The starting design is an antibody Fv directed against a PadR family transcriptional regulator from Actinomycetes. All structures and binding effects described here are computed predictions, and none has been measured.

Target sequence: MVDDPSPDWPAPWVRAALSTAVLAALQEEPQHGYGIAVALERRGFGRPRGGSLYPLLGGLEDEGLIAASWADGAGGPRRRVYRLTDPGHRRLQEDRDRWRALVDALGDHPPAPADADEPTDSDEPRSPTPR

Starting design: VH: DVQLQESGPSLVKPSQTLSLTCSVTGDSISRKSFSWIRKFPGNRLEYMGFVLSDGIIGYNPSLKSRISITRDTSKNQYYLDLNSVTTEDTATYYCANFYGYYWGQGTLVTVSA VL: DIVLTQSPATLSVTPGNSVSLSCRASQSIKSFLHWYQQKSHESPRLLIKYTSTLVSGIPSRFSGSGSGTDFTLSINSVETEDFGMYFCQQDKNLLQTFGGGTKLEIK

Modelled complex:
């Protein structure tokens, strides 16, 4: 039996993509902070400590990309449960598209100039033949 | 593919407890969030409650004194118990994932003497 | 408790025409408003999430708009398969509520 290991992304990539990874985790399920940390680890982003994760969540909430509600467990403590908002869902889609475009920009033939840099559907490669 | 299917009695007498099972196939429920919803005659929908991925439960306040939602991750099942039913509890009962992308086919439960 | 009021209760339309269905919330729910369709003998189907986000696989003739307390589902050029019940639903505070529904029927 073979389980593929979780990716272990380089630290600079984790820093650049962590907010997008949080949005992706919340697209799957509503989560409290610990659940988000577990979901990030499973995606290869490591398990951020509360000292870095909760400021990130606060920033995303301030931007209106996620929202929190209090939920009681049966007989347990109250927890903040996070969900995507409509802007958060759109940001996740935009971020995924931009990351795909970044991969194209790193390829053999970079894409067209930046005045087209708000793509909603930019997964086509741009590979002009060099001279 | 994730599939949800409700099961339980189609007829329950007043004052009894209605007990339903939602069986999930195609994925483990251990980190999933689910809801129970019912549709009354006349096409009105009522949200009954949820269980989140970490086991946190929330109930519709109008049902809070009579409702219990539980799960068994080893059986991949969610459960609904509604106590002290009356004829007003006659409805089609659905389970669904929390975000509402996947619904069971629904099961009609009639409460009648 | 957040009450969603849908109007009209019934909307008769000839296929090919466009319609708009209204949902009003008793208090602001920001963008936490979702739309479902339920055809006869079927389970509800999610059409639009978060006011305006079209769910994958739903035809582009469906669209949603609004914010706060006033929301609209629009169907451009209604097709015969679109007849049935339409519900709005909110989950601003995790506990969800549904509107009373709008029946879309053939004229």
């Amino acid at each position: 039996m073979v389980d593929d290991p979780s990716p272990d992304w380089p630290a600079p990539w984790v820093r650049a993509a962590l907010s997008t990874a949080v949005l992706a985790a919340l697209q799957e399920e509503p989560q409290h902070g610990y659940g988000i940390a577990v979901a990030l680890e499973r995606r290869g982003f490591g398990r951020p400590r509360g000292g870095s994760l909760y400021p990130l969540l606060g920033g995303l909430e301030d931007e209106g990309l996620i929202a929190a509600s209090w939920a009681d467990g049966a007989g347990g403590p109250r927890r903040r449960v996070y969900r995507l908002t409509d802007p958060g869902h759109r940001r996740l889609q935009e971020d995924r598209d931009r990351w795909r475009a970044l991969v194209d920009a790193l390829g053999d033939h970079p894409p067209a100039p930046a005045d087209a840099d708000e793509p909603t559907d930019s997964d086509e490669p741009r590979s002009p033949t060099p001279r | 593919d994730v599939q949800l299917q409700e099961s339980g009695p189609s007829l329950v007498k007043p004052s009894q407890t209605l007990s339903l099972t939602c069986s999930v196939t195609g994925d483990s429920i251990s980190r999933k969030s689910f809801s129970w919803i019912r549709k009354f005659p006349g096409n009105r929908l009522e949200y009954m409650g949820f269980v989140l991925s970490d086991g946190i439960i929330g109930y519709n306040p109008s049902l809070k004194s009579r409702i219990s939602i539980t799960r068994d991750t080893s059986k991949n099942q969610y459960y609904l118990d509604l106590n002290s039913v009356t004829t007003e509890d006659t409805a089609t009962y659905y389970c669904a994932n929390f975000y509402g992308y996947y619904w069971g086919q629904g099961t009609l439960v009639t409460v009648s003497a | 408790d957040i009450v969603l009021t849908q109007s009209p209760a019934t909307l008769s339309v000839t296929p090919g025409n466009s319609v708009s269905l209204s949902c009003r919330a008793s208090q602001s729910i920001k963008s936490f408003l979702h739309w479902y369709q339920q055809k006869s003998h079927e389970s509800p189907r999610l059409l639009i999430k978060y006011t305006s986000t079209l769910v994958s696989g739903i035809p582009s003739r469906f669209s949603g708009s609004g914010s706060g307390t006033d929301f609209t589902l629009s169907i451009n050029s209604v097709e015969t398969e679109d007849f049935g019940m339409y519900f709005c639903q909110q989950d601003k505070n995790l506990l969800q509520t549904f509107g009373g529904g709008t029946k879309l029927e053939i004229k």

Numbering is sequential along each chain. The prefixes H: and L: mark the antibody's heavy and light chains, and residues without a prefix belong to the target.

The heavy chain sits over the target's E29–H32 loop and the end of the helix before it, with CDR-H2 extending to the strand residues A71, R79 and V81. The light chain covers the strand residues A67, S69, V81 and R83 and reaches the helix carrying D86 and H89. Salt bridges join H:D54 to R79 and L:D91 to R83, while H:R31 lies near the like-charged R42. Each mutant is compared with the parent sequence, the best design up to that point.

The first mutation, L:L94E in CDR-L3, is predicted to weaken binding greatly. The leucine lies against S69, V81 and R83 on the target's strands, whereas the glutamate mutant cannot be placed with confidence. A carboxylate might seem a good partner for R83, but this position probably needs a nonpolar side chain to cover V81, and stripping water from a charge is costly.

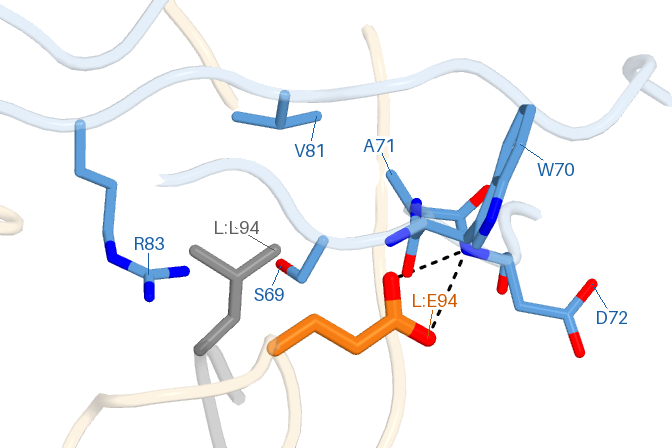
L:L94E beside S69, V81 and R83, with the old side chain in gray, the new one in orange and target residues in blue. Each close-up shows one of several predicted models, with close polar atoms joined by dashes; only those that persist from model to model count as bonds in the text.

With H:Y99H in CDR-H3, predicted binding is sharply reduced. The tyrosine runs along Q27, E28, E29 and P30, where the helix gives way to the loop, and hydrogen bonds to the backbone of L26. The histidine mutant has no reliable pose. Its smaller ring plausibly covers less of this surface and falls short of L26.

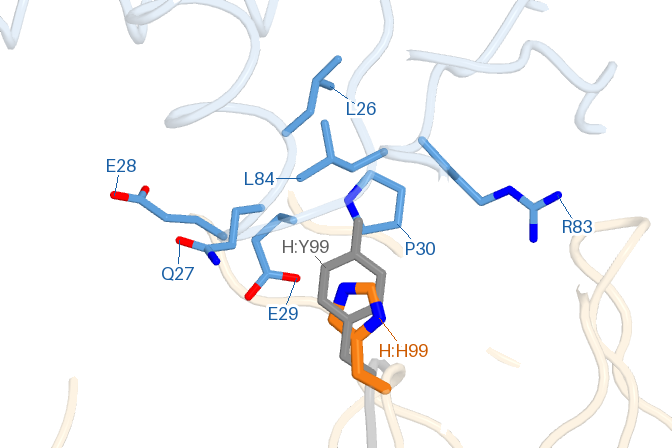
H:Y99H with the target stretch from L26 to P30.

L:K92Y, in CDR-L3, leaves predicted binding essentially unchanged. The lysine hydrogen bonds to S69 and R83 through its backbone, and the tyrosine does the same. Every residue shares those main-chain atoms, which may explain why such a different side chain matters so little.

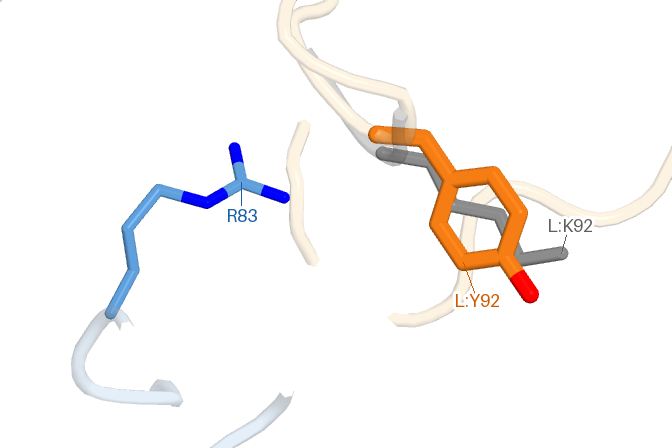
L:K92Y near the target's R83.

Predicted binding is also about the same for H:D54E in CDR-H2. The aspartate rests against H32, hydrogen bonds to it and pairs with R79. The longer glutamate stays against H32 and bonds to its backbone, but loses the salt bridge. Elsewhere, H:R31 comes into contact with R42. Either the salt bridge is worth little or the new contacts offset it.

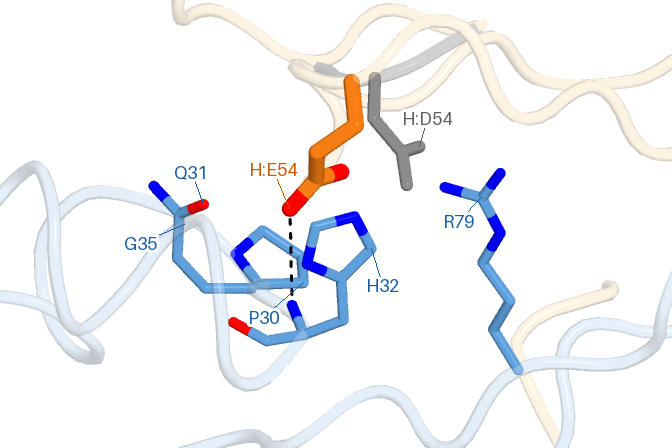
H:D54E among P30, Q31, H32, G35 and R79.

H:D54S likewise makes no appreciable difference to predicted binding. Serine touches H32 but keeps neither the hydrogen bond nor the salt bridge. H:R31 again meets R42, and L:T53 leaves H89. Together with the glutamate, this suggests that the aspartate's polar contacts add little, perhaps because water competes well for these groups.

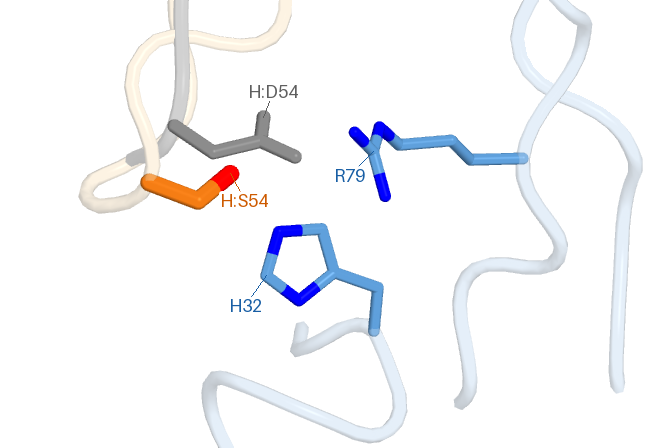
H:D54S with the target's H32 and R79.

In CDR-L1, L:F32L is predicted to weaken binding severely. The phenylalanine lies against A67 and R83, and with leucine the complex becomes uncertain. Both side chains are hydrophobic, so the likely difference is size and shape: a flat aromatic ring can lie along an arginine and attract its positive charge in a way that branched leucine cannot.

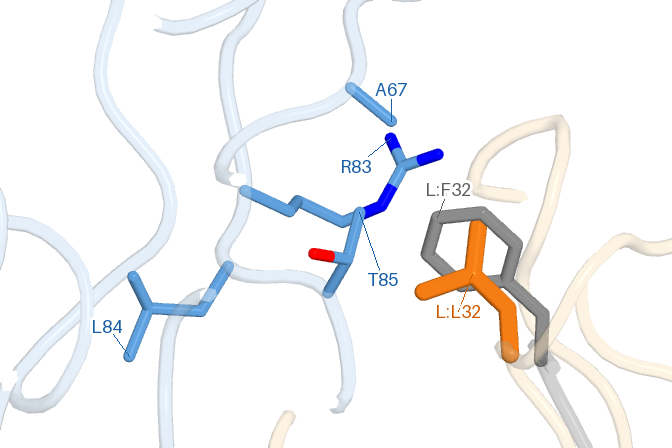
L:F32L beside A67, R83, L84 and T85.

Predicted binding is strongly reduced by L:D91N in CDR-L3. The aspartate holds R83 with both a salt bridge and a backbone hydrogen bond, and the asparagine mutant yields no trustworthy pose. Because asparagine is nearly the same size, the lost charge is the likeliest cause. Compare H:D54, whose salt bridge can be removed with little effect: similar contacts need not have similar value.

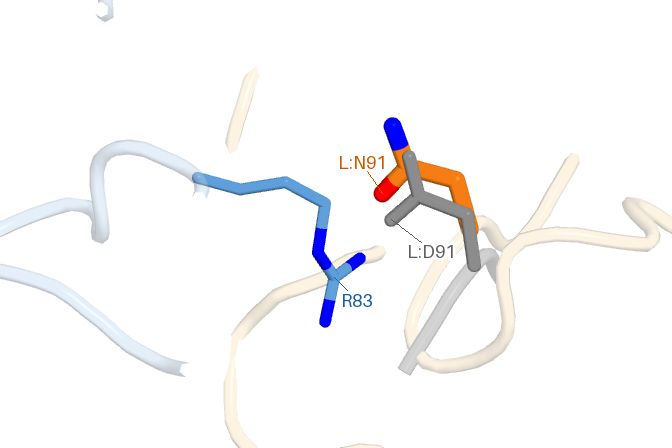
L:D91N next to the target's R83.

H:Y99V greatly reduces predicted binding. Valine is short and has no hydroxyl, so it can hardly reproduce the tyrosine's bond to L26 or its coverage of Q27 through P30, and no dependable pose emerges. The histidine and valine mutants both point to a need for tyrosine's reach, although neither separates the value of the ring from that of the hydroxyl.

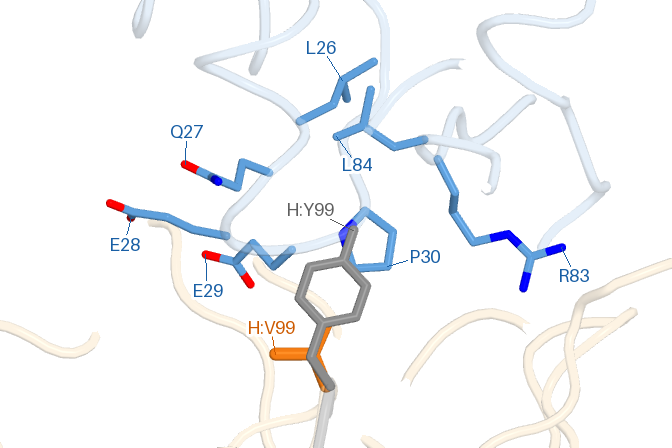
H:Y99V with target residues L26 through P30, R83 and L84.

L:D91P is predicted to weaken binding substantially, and the placement of this mutant is also uncertain. Like asparagine, proline removes the charge that pairs with R83. It also restricts the backbone, which could disturb the main-chain hydrogen bonds of CDR-L3, but charge loss is the explanation common to both mutants.

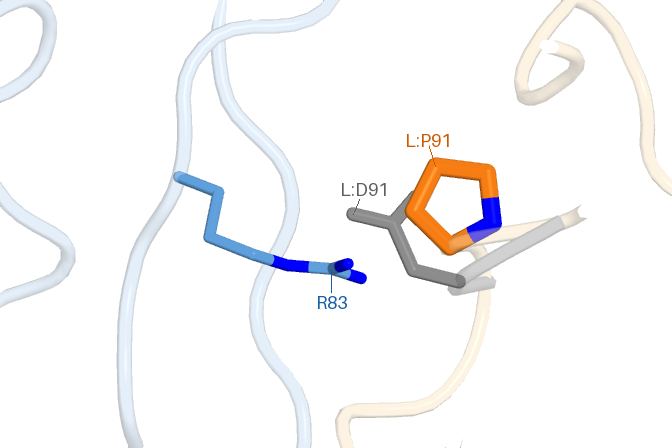
L:D91P near R83, with the mutant laid onto the pose of the parent sequence.

With H:D54W, predicted binding is improved. The tryptophan gives up the aspartate's salt bridge to R79 and hydrogen bond to H32, but remains against H32, hydrogen bonds to Q31 and extends over Y34, G35 and V38 on the adjoining helix. Glycine has no side chain, so G35 can let a broad ring lie close to the helix. The gain probably comes from covering this largely nonpolar patch, which aspartate, glutamate and serine leave unused. This mutant becomes the parent sequence.

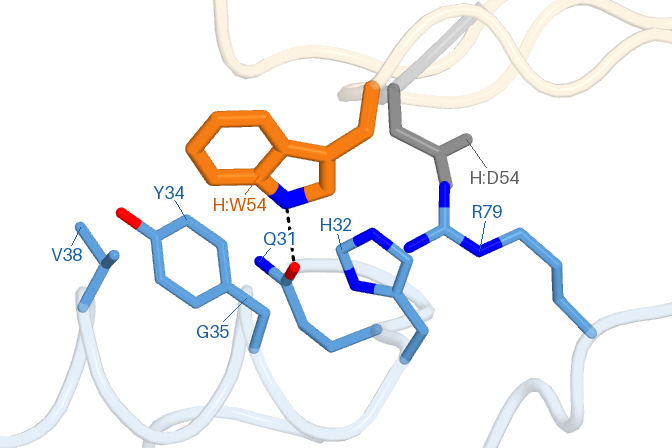
H:D54W with Q31, H32, Y34, G35, V38 and R79.

L:Y50S, in CDR-L2, is predicted to strengthen binding. In the parent sequence the tyrosine rests against D86, whereas the serine hydrogen bonds to that residue's backbone. A small polar side chain may let the loop settle more comfortably against this helix.

The changes spread across the interface, however. H:I56 gains contact with G76, and H:Y99 with Q27 and R83, while H:L52 leaves V81 and the hydrogen bonds from H:W54 to Q31 and from L:T53 to D86 disappear. The benefit may therefore reflect a shift in the overall fit as well as the new bond. The parent sequence now carries H:D54W/L:Y50S.

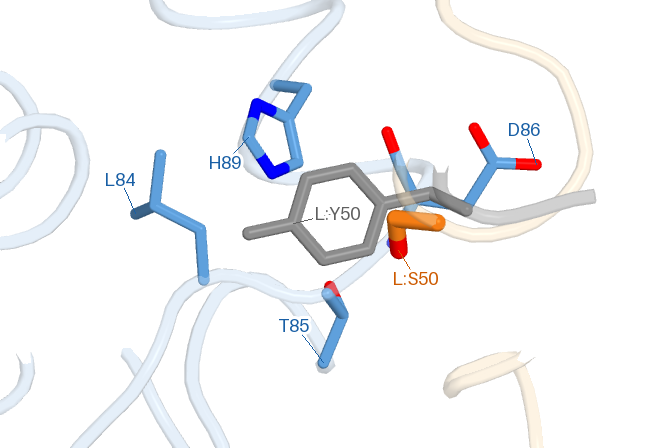
L:Y50S beside L84, T85, D86 and H89.

For L:F32P, predicted binding is reduced by a wide margin. The ring's contacts with A67 and R83 vanish, and proline only grazes L84 and D86. The neighboring L:S31 loses its hydrogen bond to the D86 backbone, H:Y99 loses R83, and H:W54 loses a contact with R79. As with leucine, the missing aromatic face is a likely cause, and proline may also distort CDR-L1.

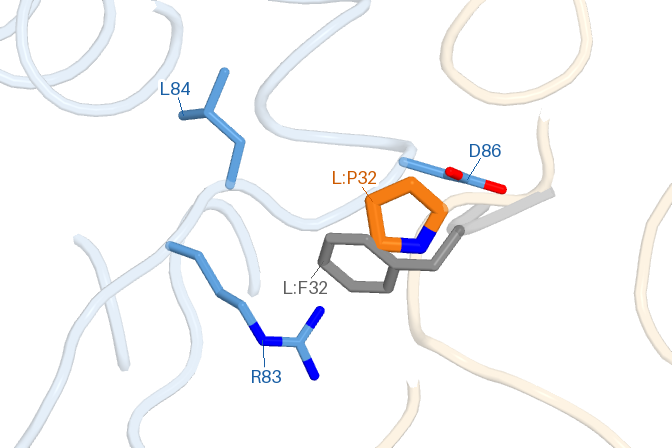
L:F32P near R83, L84 and D86, with the parent binder laid onto the mutant's pose.

H:S53P, in CDR-H2, improves predicted binding. Serine makes only glancing contact with P30 and Q31, and proline just brushes those residues and E29, so its own contacts do not explain the result. Nearby, H:S33 gains contact with P30, H:L52 returns to V81, and H:W54 recovers its hydrogen bond to Q31 while losing other contact with Q31 and R79. H:R31 also draws back from R42. One possibility is that proline holds the loop in a shape that presents the adjacent tryptophan well. The mutation joins the parent sequence.

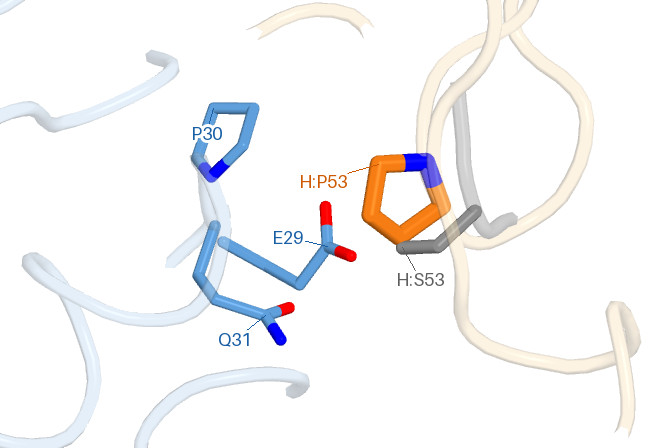
H:S53P alongside E29, P30 and Q31.

With L:K92M, predicted binding is effectively unchanged. Methionine keeps the backbone hydrogen bonds to S69 and R83, just as tyrosine does. Charged, aromatic and aliphatic side chains all fare alike here, supporting the view that this position works through its main chain. The parent sequence retains lysine.

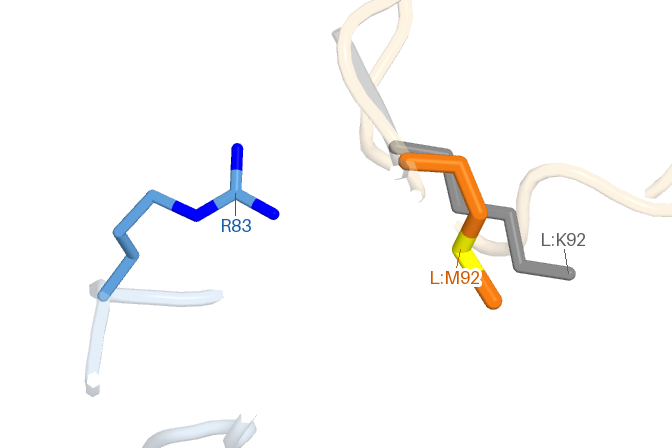
L:K92M near the target's R83.

The best design overall is H:S53P/H:D54W/L:Y50S. Its predicted binding is greatly improved over the starting design, and its interface is modelled with confidence.

Final design: VH: DVQLQESGPSLVKPSQTLSLTCSVTGDSISRKSFSWIRKFPGNRLEYMGFVLPWGIIGYNPSLKSRISITRDTSKNQYYLDLNSVTTEDTATYYCANFYGYYWGQGTLVTVSA VL: DIVLTQSPATLSVTPGNSVSLSCRASQSIKSFLHWYQQKSHESPRLLIKSTSTLVSGIPSRFSGSGSGTDFTLSINSVETEDFGMYFCQQDKNLLQTFGGGTKLEIK

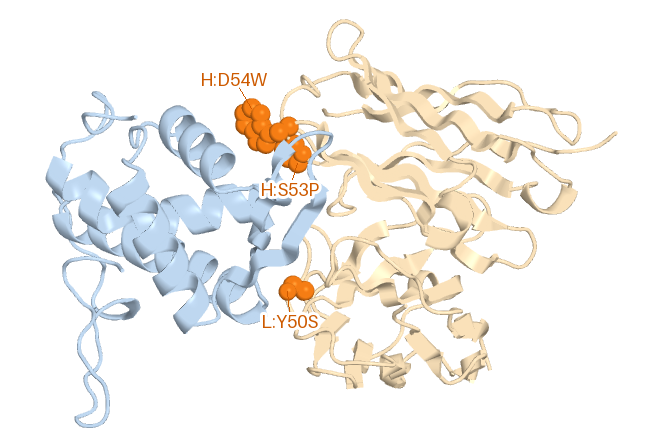
The whole final complex, with the target in pale blue, the binder in pale orange and the side chains of H:S53P/H:D54W/L:Y50S as orange spheres.

The predictions favor a binder that closely surrounds the target's R83, with a negative charge at L:91, an aromatic ring at L:32 and a nonpolar side chain at L:94 that also covers V81. They favor tyrosine at H:99, reaching the L26 backbone and lying along Q27 through P30. They also favor tryptophan at H:54 for the H32, Y34, G35 and V38 patch, proline beside it at H:53, and a small hydrogen-bonding residue at L:50 against D86. L:92 appears to need its backbone in place but tolerates varied side chains.

The changes to avoid, according to the predictions, are neutralizing L:D91, putting an acid at L:94, and replacing the rings of L:F32 or H:Y99 with smaller groups. Proline depends on its setting: it is favored at H:53, where the original side chain contacts little, and disfavored at L:32 and L:91, where it replaces a partner of R83.